Designing a nanobody against a Dabb family protein

The target is a Dabb family protein from unclassified Aureispira, possibly a single domain of it: MGCKLEKMLRHIVLFKIFDPEHNIPKAMAFFYTLPEIEEVQHFSLQQDQDSILLYTEFESKAALKIYLEHDIHTEVKRNTERLIEEKKIFDF

The starting nanobody, numbered sequentially along its chain, is: EVQLVESGGGLVQAGGSLRLSCVASGIDSFDGLHAWYRQPPGNERDWVATIWGSIKQYADSVKGRFTVSRDNAKNTLYLQMNSLEPEDTATYYCWDSDHDIWGQGTLVTVSS

Backbone model:
Amino acid sequence: MGCKLEKMLRHIVLFKIFDPEHNIPKAMAFFYTLPEIEEVQHFSLQQDQDSILLYTEFESKAALKIYLEHDIHTEVKRNTERLIEEKKIFDF
Amino acid sequence: EVQLVESGGGLVQAGGSLRLSCVASGIDSFDGLHAWYRQPPGNERDWVATIWGSIKQYADSVKGRFTVSRDNAKNTLYLQMNSLEPEDTATYYCWDSDHDIWGQGTLVTVSS
Repeated sequence: MGCKLEKMLRHIVLFKIFDPEHNIPKAMAFFYTLPEIEEVQHFSLQQDQDSILLYTEFESKAALKIYLEHDIHTEVKRNTERLIEEKKIFDF
Repeated sequence: EVQLVESGGGLVQAGGSLRLSCVASGIDSFDGLHAWYRQPPGNERDWVATIWGSIKQYADSVKGRFTVSRDNAKNTLYLQMNSLEPEDTATYYCWDSDHDIWGQGTLVTVSS
């Protein structure tokens, strides 16, 4: 068991959802497929009244780029984009 | 007109098993994302499992006990539920993403 000093890249997206009572469950079903992407090292979803917080971690900026361009990510985006009123991205 | 009908719910003792079915009718294709949700009495509807092509994902609370599957030839989605516990008591719903429709739900009651 080694102590890892390498800092993970955190990619956090806050989605504001149109008609949240009906659309948050739908968006969540698609978002839950994202951990199939190998580069995702940590994954969680949180929701409140009208928003979904998507938390992911990656080993590097290169890994994040692979994730963003992955076929699964592209299909999730295509299937959820009209449900999303606004999104804010926080990388650190 | 597209409809989803769940079945297979009922009363079962803790440790038991049930297999839920969700049959689609009036549908041209059954190849989009499908999901199972459950609503415990007095609580919000919670995600249980997703199937999308070869992708299967499960809520942590059911992982290792529940298996989602699909028979596209029969337009049917399944949820195999093993090692059931009282906390699994809920109305179970299926969802078809392509048509944006829900089933009516099937009640599962797990007694101790």

All structures and binding effects described here are predicted by computer, not measured in a laboratory.

1. The binder's W95, in CDR3, rests against target K26, A29 and F30. After W95F, how well does the nanobody bind? Far better, by prediction, so this becomes the best design so far. F95 touches only target K26, but the backbone of binder S97 gains a hydrogen bond to that lysine. The smaller ring may let the loop settle more comfortably against the target helix.

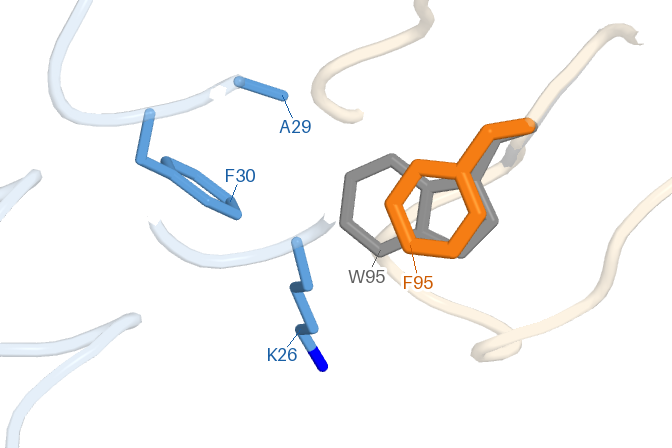
W95F with target K26, A29 and F30; close-ups show the old side chain in gray, the new in orange and target residues in blue. The close-ups each come from a single predicted structure, whose polar contacts are dashed; the text follows the consensus of the predictions, so the two can differ.

2. Binder F95 lies against target K26. Where does the F95G mutant land relative to the best design so far? Far below it in predicted binding, so F95 stays. No reliable bound arrangement emerges. Glycine probably leaves a cavity and loosens the backbone, suggesting that this position needs some bulk, though less than tryptophan supplies.

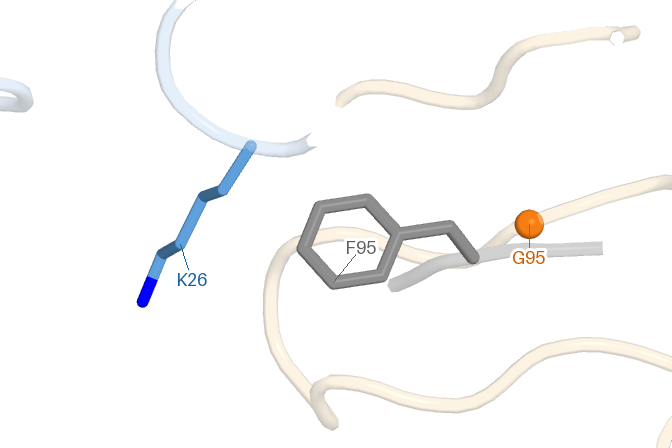
F95G with target K26.

3. Binder L33, in CDR1, contacts target A29 and F30, while I55, in CDR2, contacts target T33, E36 and I72. Is the L33N/I55Q mutant worth synthesizing for tighter binding? No, it is predicted to bind far worse and is dropped. N33 keeps its neighbors and hydrogen-bonds to the target's A29 backbone, and binder F95 reaches target P25. However, binder T50 loses its own bond to A29, and Q55 loses target T33. Polar amides may suit these largely nonpolar spots poorly, but either change could be responsible.

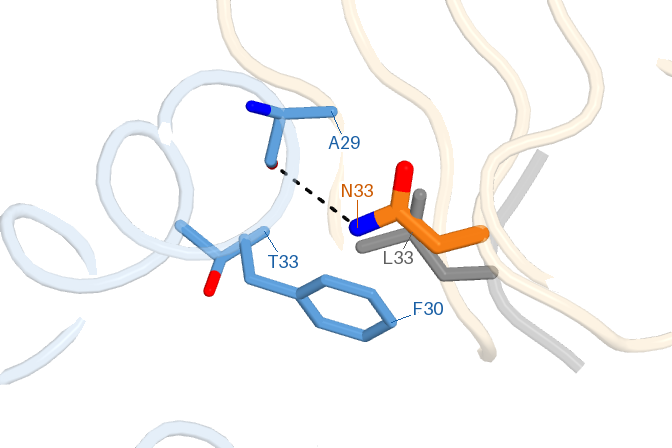
L33N with target A29, F30 and T33.

4. Binder L33 sits on target A29 and F30, and D100, in CDR3, forms a salt bridge with target K26. Does L33T with D100F impair binding? Yes, predicted binding falls sharply, and neither change is kept. The model cannot place this mutant with confidence. Threonine offers less nonpolar surface and phenylalanine cannot form the salt bridge, but their effects cannot be separated.

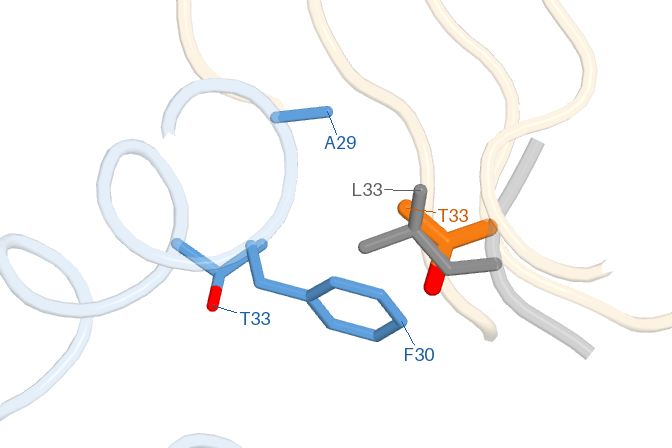
L33T with target A29, F30 and T33.

5. Binder I55 touches target T33, E36 and I72. Does binding get better or worse with I55L? Worse, according to the prediction, so isoleucine stays. Leucine retains target E36 and I72 but loses T33. The two side chains are equal in size, so shape is the likely cause: isoleucine branches closer to the backbone.

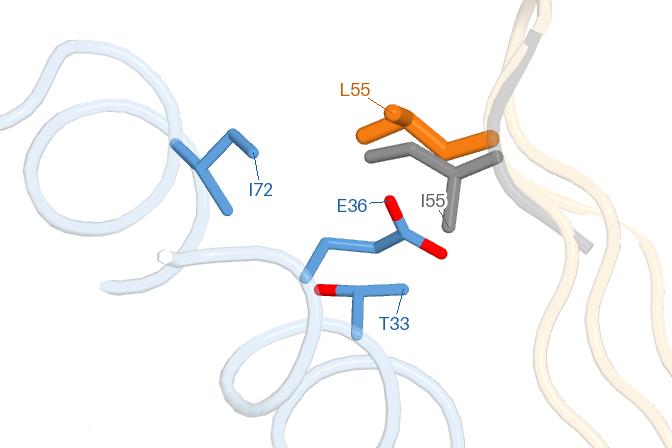
I55L with target T33, E36 and I72.

6. Binder Q57, in CDR2, leans on target Y32 and hydrogen-bonds to target E36. How well does the nanobody bind after Q57R? Better, in the model, and this mutant is now the best design so far. Arginine forms a salt bridge with target E36, hydrogen-bonds to the Y32 backbone, and lies along P35 and E36. Its reach and positive charge appear well matched to this acidic spot.

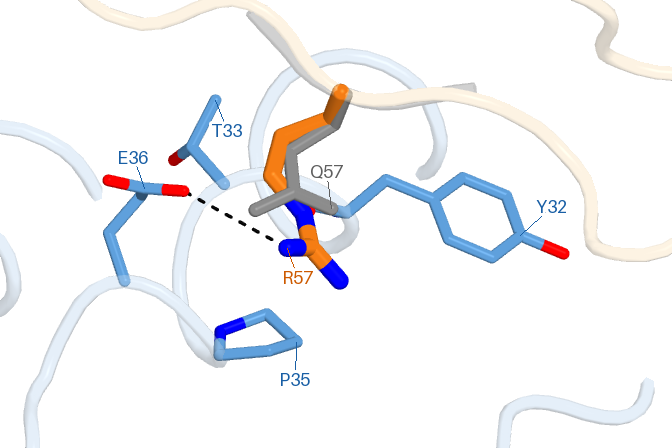
Q57R with target Y32, T33, P35 and E36.

7. Binder W52, in CDR2, spreads across target F30, T33, E75 and V76. Where does W52L stand against the best design so far? Far below it in computed binding, and it is set aside. Leucine holds only target T33. The broad tryptophan ring spans separate helical stretches of the target, which leucine is probably too small to do.

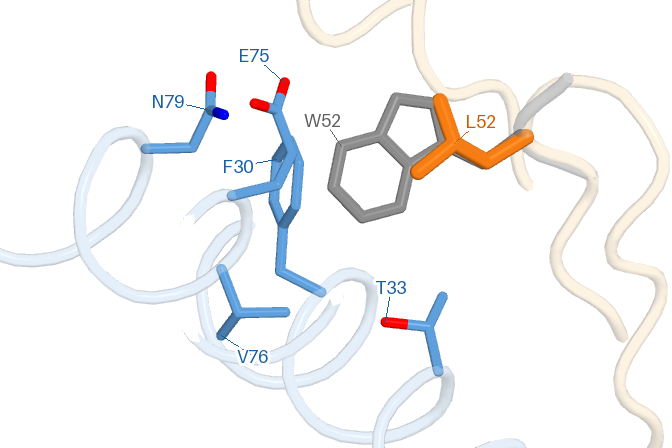
W52L with target F30, T33, E75, V76 and N79.

8. Binder W52 covers target F30, T33, E75 and V76, whereas H99, in CDR3, has no lasting contact. Is W52L combined with H99Y worth making? No, its predicted binding is much weaker, so both original residues remain. L52 only grazes target T33 and E75, and Y99 finds no stable partner. W52L alone is enough for a large drop, and the tyrosine does not rescue it.

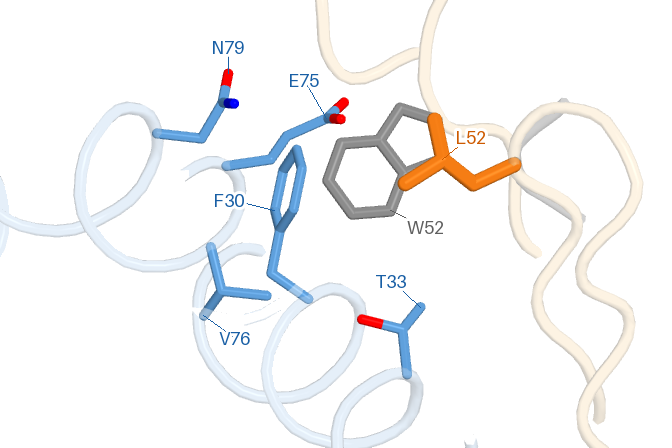
W52L with target F30, T33, E75, V76 and N79.

9. Binder L33 meets target A29 and F30, and D100 pairs with target K26. Do L33F and D100E together harm binding? Yes, severely in the prediction, and the pair is discarded. No dependable complex is found. Glutamate preserves the negative charge, so crowding by the larger ring at position 33 is the more plausible cause, although neither change is tested alone.

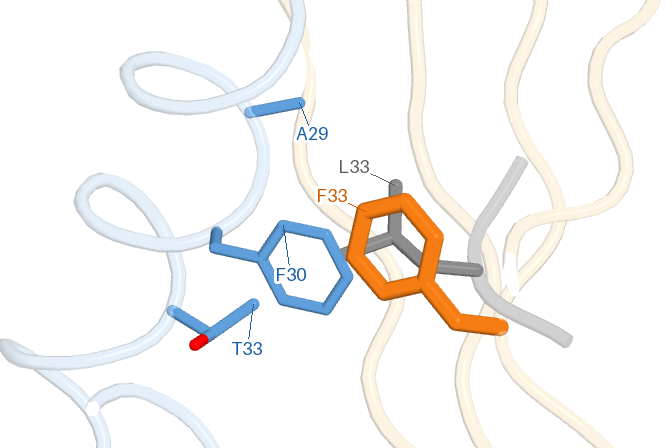
L33F with target A29, F30 and T33.

10. Binder L33 touches target A29 and F30, while R57 engages target Y32, P35 and E36. Is binding better or worse with L33I and R57S? Much worse, as modelled, so neither is adopted. I33 keeps the same partners, and S57 hydrogen-bonds to target E36 and the Y32 backbone, but the salt bridge and P35 contact disappear. Binder Y37 lets go of target P25 and binder S97 of target F30, while binder F95 and D100 gain packing on target P25 and K26, respectively. The lost charge, a shifted fit or both may be responsible.

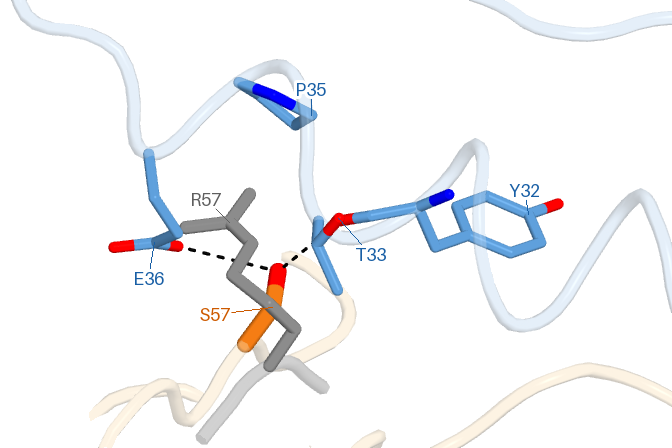
R57S with target Y32, T33, P35 and E36.

11. Binder I55 nestles against target T33, E36 and I72. After I55Y, how well does the nanobody bind? Far less well, the prediction says, and I55 is retained. Like leucine and glutamine, tyrosine touches target E36 and I72 but misses T33. Extra bulk apparently cannot replace isoleucine's compact fit.

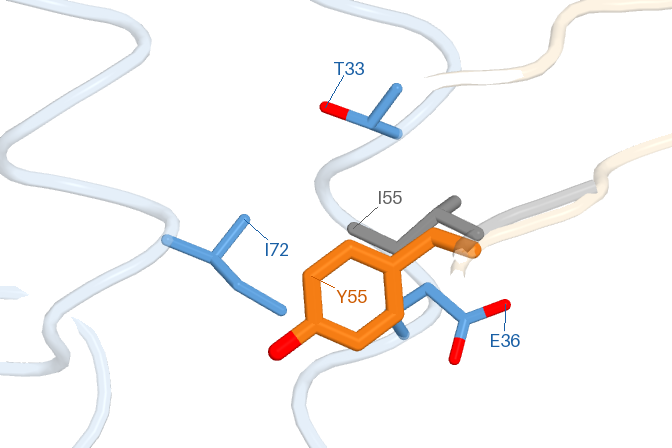
I55Y with target T33, E36 and I72.

12. Binder T50, in CDR2, hydrogen-bonds to the backbone of target A29, and F95 rests on target K26. Where does T50M/F95G fall relative to the best design so far? Far below it in predicted binding, so it goes no further. Its placement on the target is uncertain. Methionine lacks threonine's hydroxyl, but F95G alone gives a similar result, so this mutant says little about position 50.

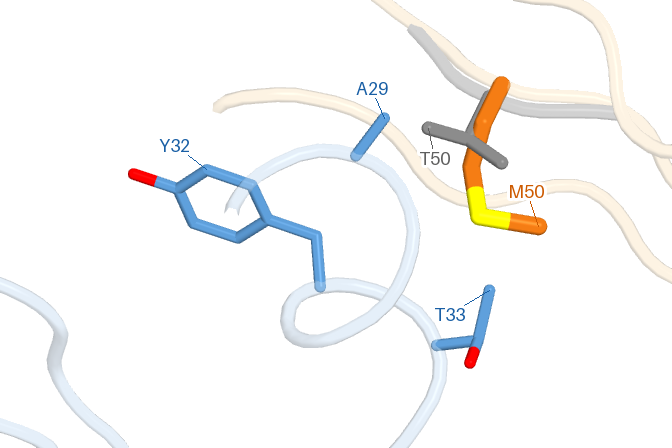
T50M, overlaid on the earlier design's pose, with target A29, Y32 and T33.

13. Binder R57 forms a salt bridge with target E36 and also touches Y32 and P35, while binder D100 pairs with target K26. Is R57K/D100E worth synthesizing for tighter binding? Probably not: predicted binding is about the same, and the best design so far stands. K57 keeps the bridge to target E36 but loses Y32 and P35. E100 lies against target K26 and pairs with both it and R82. Preserving the charges may be enough, or a loss at one site may offset a gain at the other.

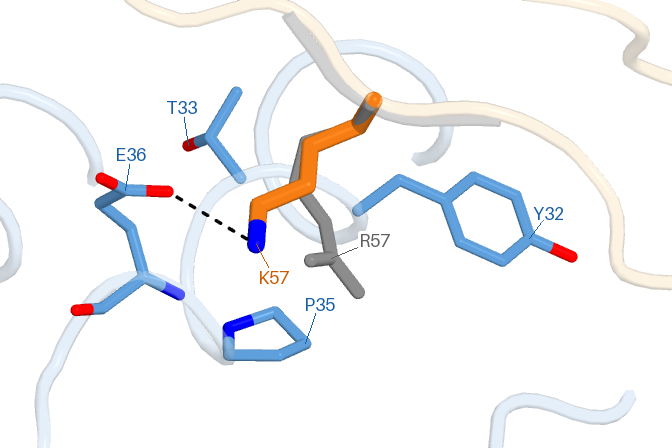
R57K with target Y32, T33, P35 and E36.

14. Binder K56, in CDR2, only brushes target E36. Does K56P impair binding? Yes, the computed loss is large, so lysine stays. P56 also just brushes target E36, but its neighbor, binder I55, loses target T33 and I72. Proline restricts the backbone and probably bends the loop, showing how a residue with little contact can matter through those beside it.

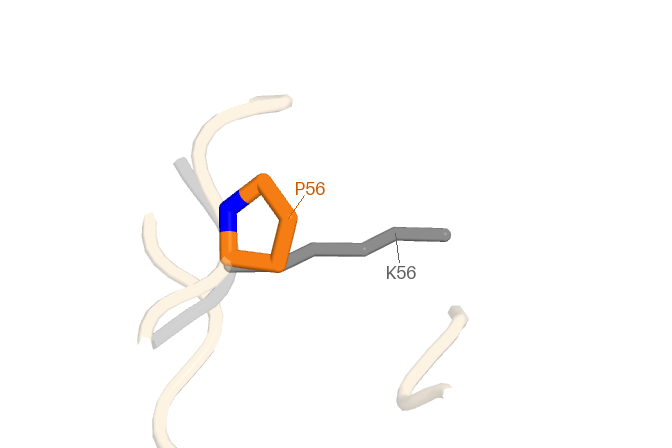
K56P, with no target residue near enough to be drawn.

15. Binder H99 has no persistent target contact, and D100 forms a salt bridge with target K26. Does binding get better or worse with H99R and D100I? Better, by prediction, making this the best design so far. I100 gives up the bridge and lies against target H22 and K26, while R99 makes no steady contact. Binder F95 gains target P25, and binder S97 loses target F30. Nonpolar packing along the lysine's carbon chain may outweigh an exposed charge pair, but neither change can be credited alone.

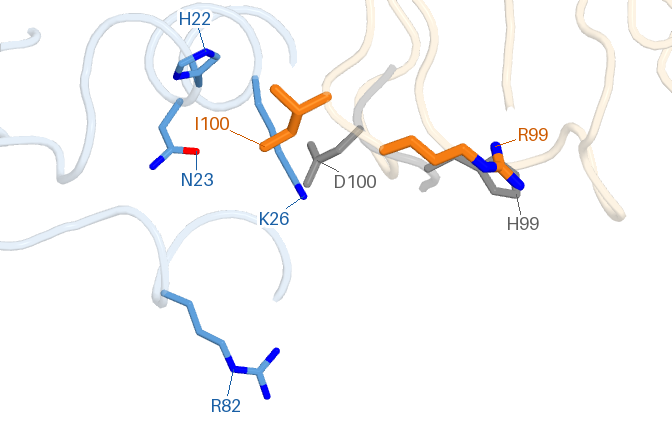
D100I and H99R with target H22, N23, K26 and R82.

16. In the design carrying R99 and I100, binder I55 still touches target T33, E36 and I72. How well does it bind after I55Y? Less well, in the model, so the change is not kept. Y55 again misses target T33. Binder R57 also loses its contact with that threonine, and binder T50 its hydrogen bond to the target's A29 backbone. The large ring probably nudges the surrounding loop out of place.

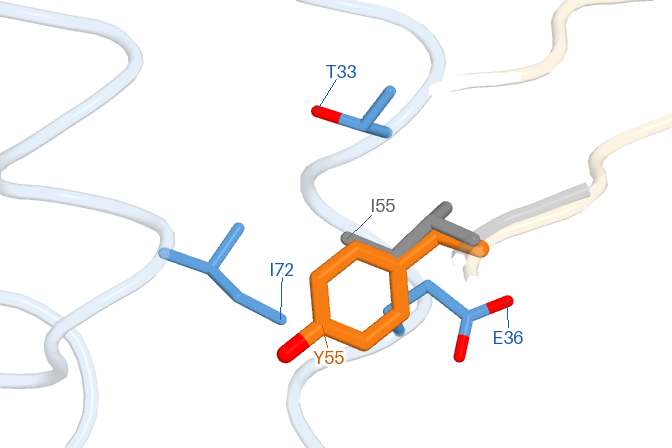
I55Y with target T33, E36 and I72.

The best design overall is mutant 15, which carries W95F, Q57R, H99R and D100I and is predicted to bind far better than the starting nanobody, with a confidently modelled interface: EVQLVESGGGLVQAGGSLRLSCVASGIDSFDGLHAWYRQPPGNERDWVATIWGSIKRYADSVKGRFTVSRDNAKNTLYLQMNSLEPEDTATYYCFDSDRIIWGQGTLVTVSS

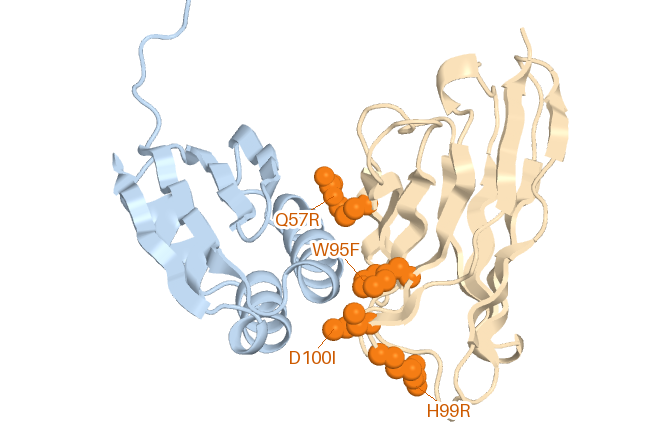
The whole final complex, with the target in pale blue, the binder in pale orange and side chains that differ from the start as orange spheres.

Against this helical face of the target, the predictions favor closely fitted nonpolar side chains. The binder's W52 supplies a broad ring over target F30, T33, E75 and V76, and its I55 a compact branch against target T33, E36 and I72. A medium-sized ring at binder position 95 suits target P25 and K26. Leucine is the safest choice at binder position 33, over target A29 and F30, although its replacements are only tested alongside other changes.

The predictions also favor a long, positive side chain at binder position 57, preferably arginine, facing target E36. Binder position 100 need not be acidic: isoleucine against target H22 and K26 does well when paired with R99. Binder Y37, T50 and S97 add hydrogen bonds at target P25, A29 and K26, respectively, while the framework's W47 and W102 cover target Y32 and P25. The changes to avoid, on these predictions, are shrinking binder W52, reshaping or enlarging I55, and placing proline at 56 or glycine at 95.